# Side-chain edits in a minibinder for UPF0122 protein EMELA_v1c02860

The target was UPF0122 protein EMELA_v1c02860, from Entomoplasmatales.

Target sequence: MSKITLEKTLELSSLFYLYKNLLTQKQVEYFELYFEEDLSFQEIADQLEISKAAAHDAINKIIKLLNHLEEKLGLNKHKAQITKVVESHADSKNEEVLELIEQLKEVI

Starting minibinder sequence: MRHLIRQAKKLFREVGRLIRMGERLEQRLRQAGDTGDADTVSQLVDIMKDMASLRSQLIDELEAELAASQ

Backbone model:
């Protein structure tokens, strides 16, 4: 996993945002250092005073956890589906339809 | 684990309320001849039912695991 495509990185970042409150503080720190600050595994290891192997393992476990949460909860999938429906029918003027959409967005 | 169960149950109840709201709204829209809006609401209800189904499955799985660990 030395290189991740831009598309994969964006997908993982979306999952991270959606599931951040289910991660530990340390898991959030690892993810941010690797994916947002673009630190290498060696740089993370040096900064956190752990082995390179431990940094690699921690990052991989976080990625697997995010994918597992999406498999079980589907927040990203459902958000995309709702957006598609709304964009296909963006011309609605009905206040009750708009309210339903607004409340549904708050649940996600 | 208990935190995840609580979050899944909360979302299940919230989505359930929205499903019922959406179903009543769809019926009214179709009776009024507003088929475009009714179809939109129908699609949203379908998505919400999938959301509820996933939460129900997750709750069942987690509660079974908790019971087995005791």
């Amino acid at each position: 996993m030395s290189k991740i495509t831009l598309e994969k990185t964006l997908e993982l970042s979306s999952l991270f945002y959606l599931y951040k409150n289910l991660l530990t503080q340390k898991q959030v720190e690892y993810f941010e250092l690797y994916f947002e600050e673009d630190l290498s595994f060696q740089e993370i290891a040096d900064q956190l005073e752990i082995s390179k192997a431990a940094a690699h393992d921690a990052i991989n476990k976080i990625i697997k956890l995010l994918n597992h949460l999406e498999e079980k909860l589907g927040l990203n999938k459902h958000k995309a589906q709702i957006t598609k429906v709304v964009e296909s029918h963006a011309d609605s003027k009905n206040e009750e339809v708009l309210e339903l959409i607004e409340q549904l967005k708050e649940v996600i | 684990m208990r935190h995840l169960i609580r979050q899944a149950k909360k979302l299940f109840r919230e989505v359930g309320r929205l499903i019922r709201m959406g179903e009543r709204l769809e019926q009214r829209l179709r009776q009024a001849g507003d088929t475009g809006d009714a179809d939109t609401v129908s699609q949203l209800v379908d998505i919400m039912k999938d959301m509820a189904s996933l939460r129900s499955q997750l709750i069942d799985e987690l509660e079974a695991e908790l019971a087995a660990s005791q």

All structures were predicted, and every effect on binding was judged from those computed complexes rather than measured.

## The interface margins and the middle of helix 2

The first round combined E14Q, R28N and L54E. On the binder's helix 1, Glu14 had grazed target Val107 and Arg28 had formed a salt bridge with target Glu96; on helix 2, Leu54 had packed against target Leu73. The variant scored below the starting sequence, which remained the working design. Gln14 settled against Val107, but Asn28 found no steady partner and Glu54 shifted to target Lys72. Losing the ion pair or placing a charge beside a leucine could each explain the decline.

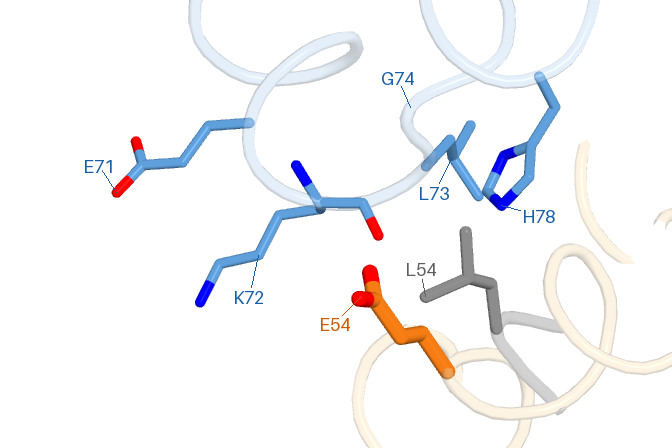
L54E near target Lys72 and Leu73, with the old side chain gray, the new one orange and target residues blue. Throughout, dashed lines are the polar contacts of just the one model drawn; the text follows the consensus of the predictions, so the two can differ.

Round 2 introduced L4M, R28F and L44K. Binder Leu4 had rested on target Leu22, Arg28 had paired with target Glu96, and Leu44, midway along helix 2, had lain against target Val85 and Ile101. These edits were predicted to weaken binding greatly, and no reliable bound arrangement emerged. A lysine among hydrophobic residues was a plausible cause, although the change at the salt bridge may also have mattered.

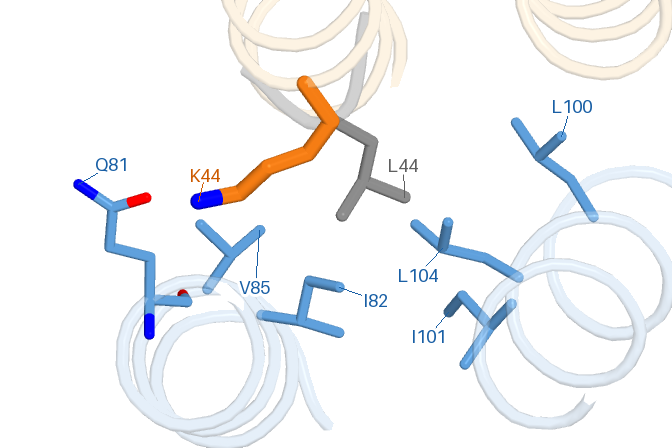
L44K, laid onto the earlier design's pose, with target Ile82, Val85, Ile101 and Leu104.

In round 3, L44Y came with I47V and R55K. Besides Leu44, this altered binder Ile47, which had contacted target His78, Gln81 and Ile82, and binder Arg55, which had leaned on target Leu73. The variant ranked far lower and could not be placed confidently on the target. Enlarging one side chain while shortening its neighbor a turn away may have spoiled the fit of helix 2.

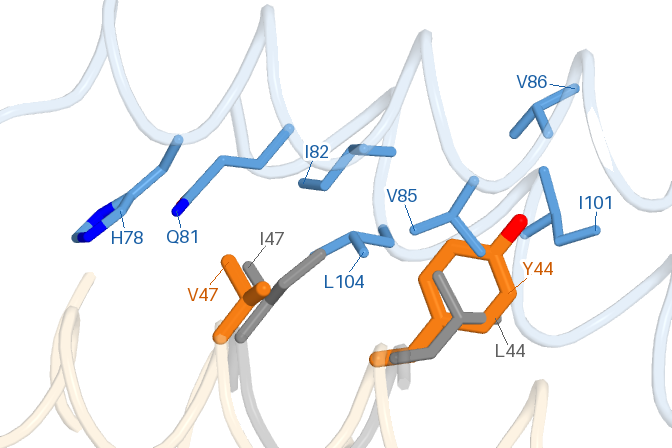
L44Y and I47V with target His78, Gln81, Ile82, Val85 and Ile101.

Q43L, L44F and M48F followed in round 4. Binder Gln43 had shared target Val85 with Leu44, while Met48 had packed on target Leu104. The result scored far below the working design. Leu43 kept the Val85 contact, Phe44 added target Ile82 and Val86, and Phe48 added target Leu100. These gains did not explain the loss, though rigid rings may have been too bulky for closely packed helices.

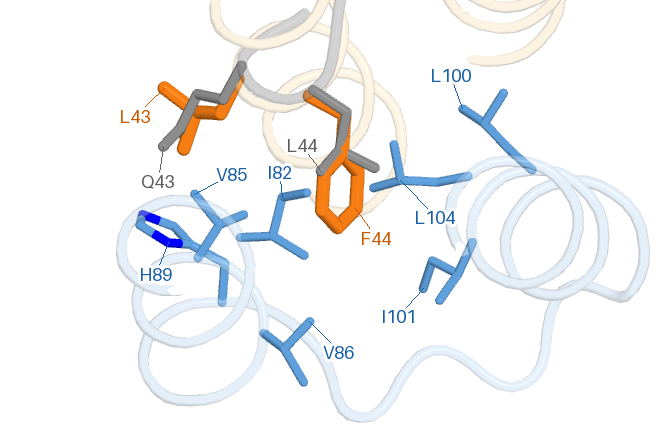
L44F and Q43L with target Ile82, Val85, Val86 and Ile101.

Round 5 paired L4A with R55L, at binder positions that had touched target Leu22 and Leu73, respectively. The ranking was essentially unchanged, and neither edit was kept. Ala4 only brushed Leu22, whereas Leu55 maintained the packing on Leu73. Either both positions tolerated the change or a small loss offset a small gain.

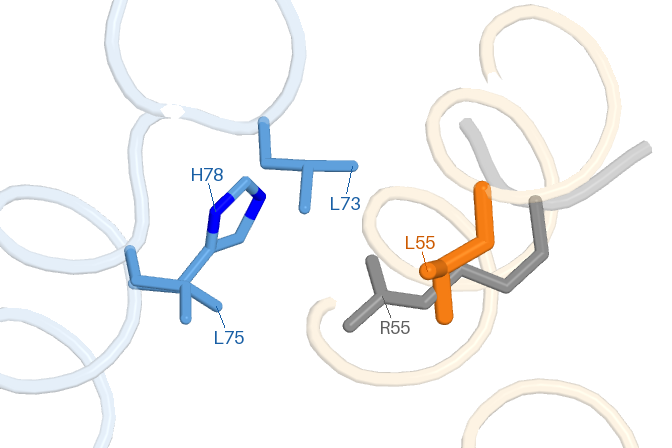
R55L with target Leu73, Leu75 and His78.

Round 6 tested L25Q and L44Q. Binder Leu25, on helix 1, had packed against target Glu96 and Val97, and Leu44 against target Val85 and Ile101. Predicted binding weakened sharply, leaving no trustworthy pose. Glutamine is close to leucine in size, so the likelier problem was burying polar amides against nonpolar surface, at either site or both.

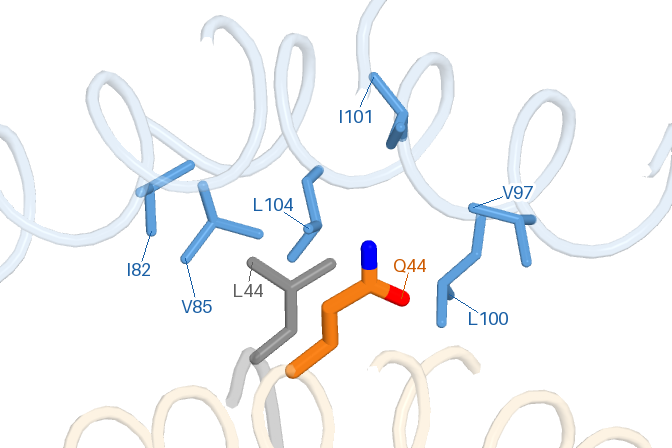
L44Q with target Ile82, Val85, Ile101 and Leu104.

The edits in round 7 were I47E, M48L and E61Y. Binder Ile47 had lain against target His78, Gln81 and Ile82, Met48 had met target Leu104, and Glu61 had formed a salt bridge with target Lys72. This combination ranked much lower than the working design. Leu48 preserved its contact, but Tyr61 had no stable partner. Glu47 hydrogen-bonded to His78, while binder Asp50 lost its links to target His78 and Lys77. The new bond probably could not repay the cost of holding a carboxylate against Ile82.

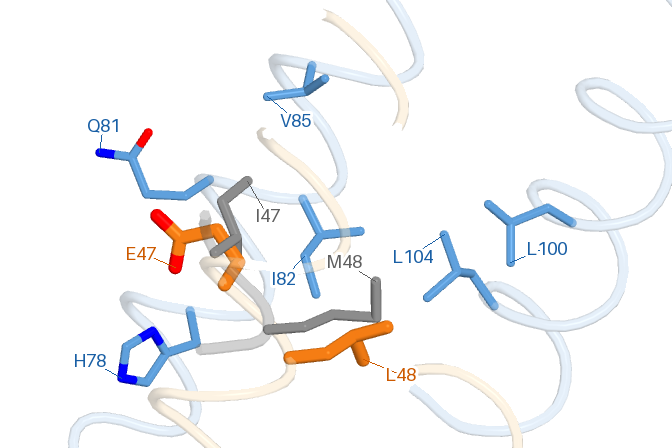
I47E and M48L with target His78, Gln81, Ile82 and Leu104.

## Helix 1 against the target's C-terminal helix

Round 8 made the single edit G22W, where the binder's glycine had scarcely reached target Leu100. It was predicted to weaken binding severely. Trp22 spread over target Glu96, Glu99, Leu100 and Gln103, hydrogen-bonding to the last. However, binder Arg17 lost its own bond to Gln103, Leu18 left target Leu104, and Met21 left Leu100. The indole apparently displaced its neighbors, suggesting that glycine had allowed the helices to approach closely.

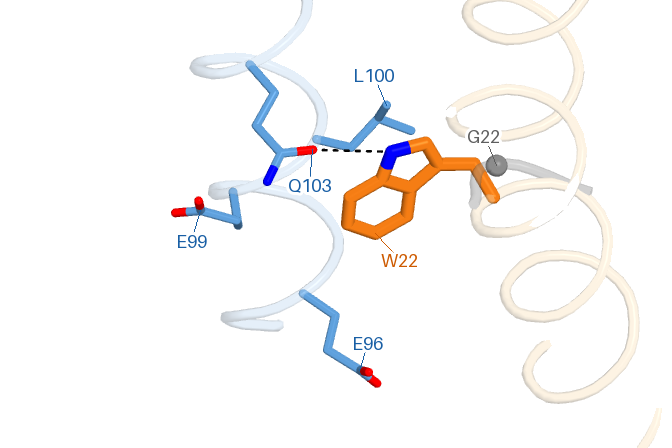
G22W with target Glu96, Glu99, Leu100 and Gln103.

L18G, in round 9, removed a binder side chain that had packed on target Leu100, Gln103 and Leu104. The variant scored below the working design. Gly18 retained only a glancing contact with Leu100, and the hydrogen bond from binder Arg17 to Gln103 disappeared. The edit probably uncovered hydrophobic surface, and glycine may also have loosened the helix.

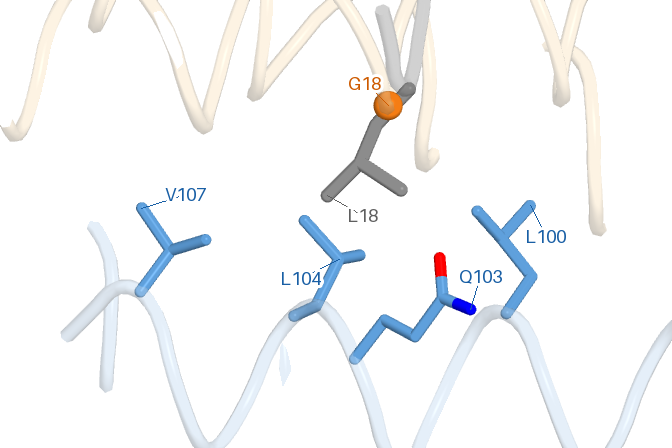
L18G with target Leu100, Gln103, Leu104 and Val107.

## Contacts along both binder helices

Round 10 joined H3F to T40M. Binder His3, near the start of helix 1, had barely met target Asn21 and Leu22; Thr40, on helix 2, had both packed against and hydrogen-bonded to target His89. The pair ranked higher and became the working design. Phe3 packed on target Leu22 and Leu23, and Met40 stayed against His89 without the hydrogen bond. Added nonpolar contact was a likely reason, though neither edit was tested alone.

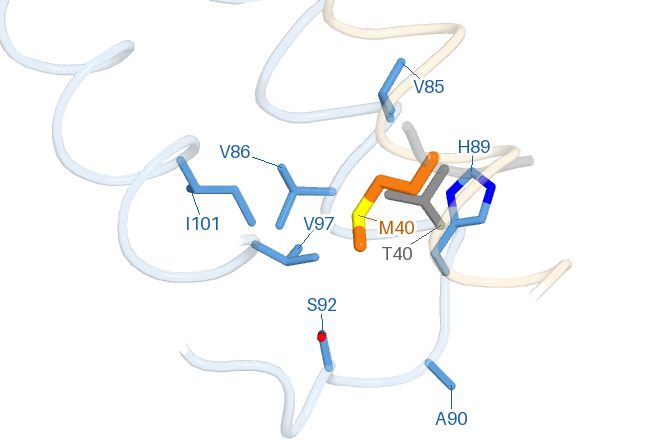
T40M with target Val85, His89, Val97 and Ile101.

In round 11, L25M and I47K replaced the binder's leucine against target Glu96 and Val97 and its isoleucine against target His78, Gln81 and Ile82. The variant scored far below the new working design. Met25 kept its partners and added target Leu100, but Lys47 held only Gln81. The lost packing made Lys47 the stronger suspect, consistent with the poor showing of the variants carrying valine or glutamate there.

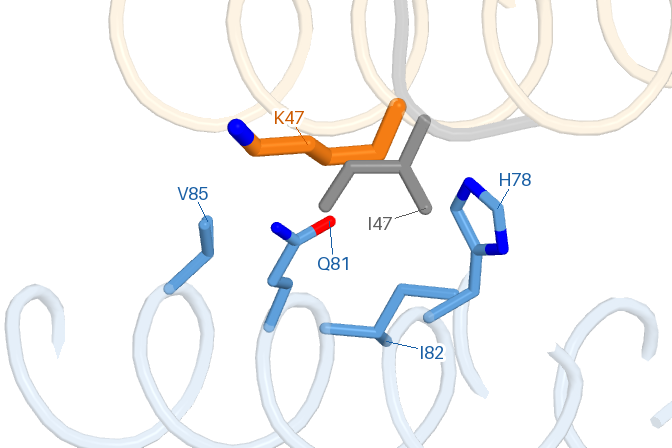
I47K with target His78, Gln81, Ile82 and Val85.

Round 12 combined A8L and E14A on helix 1, where binder Ala8 had only skimmed target Leu22 and Glu14 had been equally marginal to target Val107. The variant ranked about level with the working design and was set aside. Leu8 packed on Leu22, while Ala14 stayed peripheral. Losses elsewhere, including the contact between binder Met51 and target Leu104, may have offset the gain.

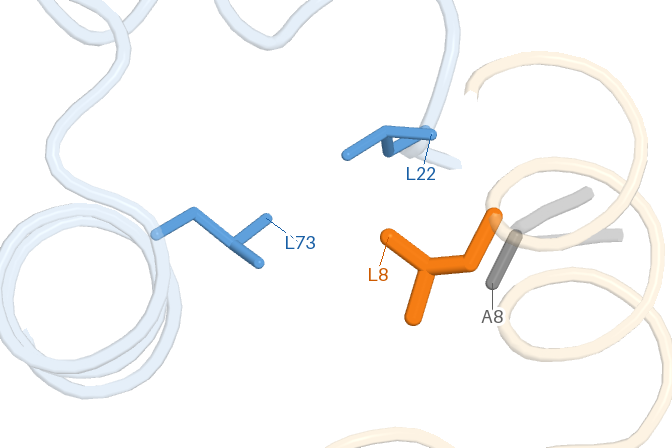
A8L with target Leu22 and Leu73.

Round 13 examined E61Y alone, replacing the binder glutamate that had paired with target Lys72. The edit was predicted to weaken binding. Tyr61 again made no lasting contact, and binder Leu54 slipped off target Leu73. This suggested that the salt bridge helped secure the end of helix 2, and that its loss could account for part of the decline in round 7.

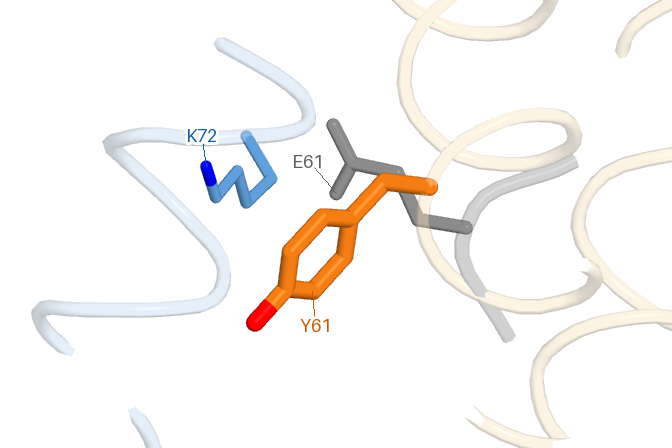
E61Y with target Lys72.

A8L returned in round 14, alongside M21F and D39E. Binder Ala8 had grazed target Leu22, Met21 had packed on target Glu99 and Leu100, and Asp39 had lain at the fringe of target His89. The variant scored above the working design, and all three edits were carried forward. Leu8 reached both Leu22 and target Leu73, Phe21 rested on Leu100, and Glu39 remained marginal. Binder Met51 also gained target Ile108. Fuller hydrophobic packing was a plausible explanation, but no edit could be credited separately, particularly since A8L had brought no net gain when paired with E14A.

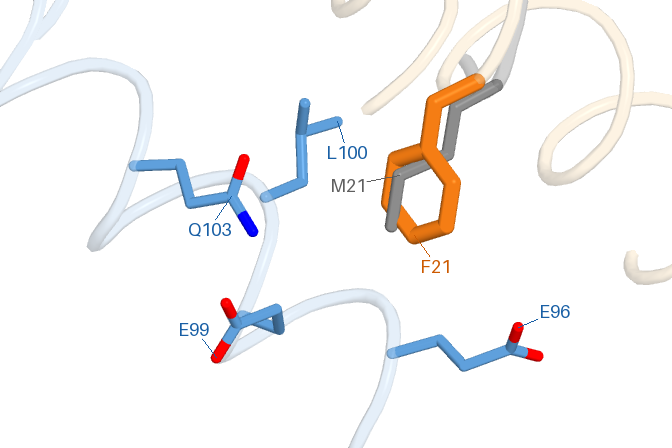
M21F with target Glu96, Glu99, Leu100 and Gln103.

Round 15 made only R55I. Binder Arg55 had packed on target Leu73 and, in this working design, hydrogen-bonded to the backbone of target Val107. The edit was predicted to strengthen binding and was adopted. Ile55 kept the Leu73 contact, gave up the hydrogen bond and gained no new partner, so the contacts alone did not explain the improvement. A compact nonpolar side chain may have suited this patch better than a flexible, charged one. Leucine had shown no net benefit in round 5, although it had come with L4A and in an earlier design.

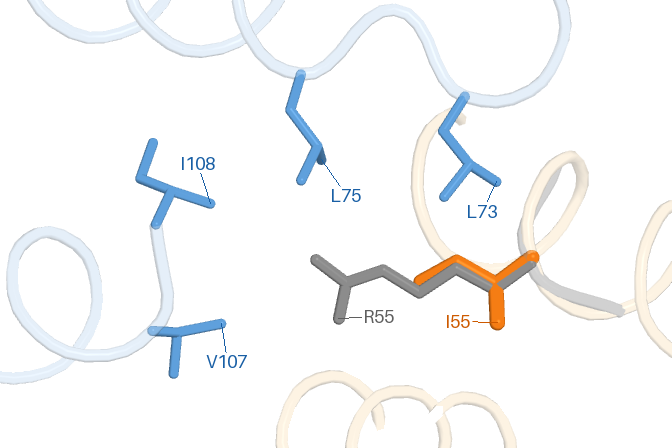
R55I with target Leu73, Leu75, Val107 and Ile108.

Round 16 brought together Q7T, L25H and L44Y. Binder Gln7 had hydrogen-bonded to the backbone of target Asn21 and packed on target Leu22, Leu25 had contacted target Glu96 and Val97, and Leu44 now sat against target Ile82 and Val85. The variant ranked far lower and was discarded. Thr7 lost the hydrogen bond, His25 lost Val97, and Tyr44 traded Ile82 for target Ile101 and Leu104. Neighboring binder residues Val41 and Gln43 also lost contacts, as might be expected if the ring had crowded helix 2.

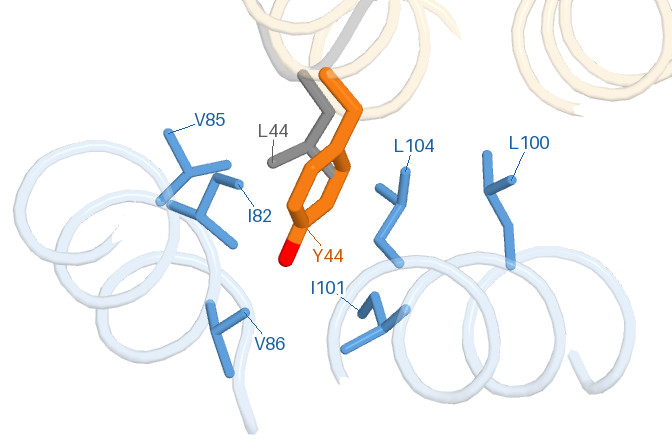
L44Y with target Ile82, Val85, Ile101 and Leu104.

## The interface as a whole

The best design was that of round 15, carrying H3F, A8L, M21F, D39E, T40M and R55I. It ranked far higher than the starting sequence, and its interface was predicted with confidence.

Final sequence: MRFLIRQLKKLFREVGRLIRFGERLEQRLRQAGDTGDAEMVSQLVDIMKDMASLISQLIDELEAELAASQ

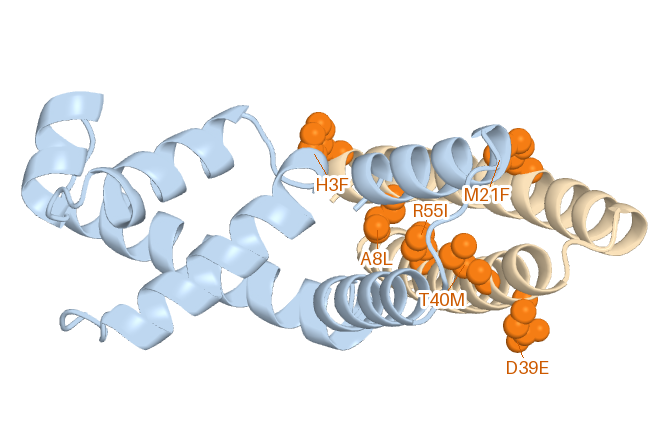
The final complex, with the target pale blue, the binder pale orange and side chains that differ from the start shown as orange spheres.

The predictions favored an aliphatic center, with binder Leu44 and Ile47 against target Ile82 and Val85, and Leu18 over target Leu100 and Leu104. Every variant that changed position 44 or 47 scored far below the working design, although each carried other edits too. The same held for binder Leu25, against target Val97, but it was only ever changed together with one of those positions. Binder position 22 appeared to need very little bulk.

Around this center, the higher-ranking designs added nonpolar side chains to the binder: Phe3 and Leu8 near target Leu22 and Leu23, Phe21 on target Leu100, Met40 on target His89, and Ile55 on target Leu73. Only Ile55 was shown to improve the prediction on its own. At the margins, the models favored keeping the salt bridge from binder Glu61 to target Lys72 and, less certainly, that from binder Arg28 to target Glu96. They argued against charged, polar or aromatic replacements at binder position 44, a charge at 47, a large ring at 22 and removal of the side chain at 18.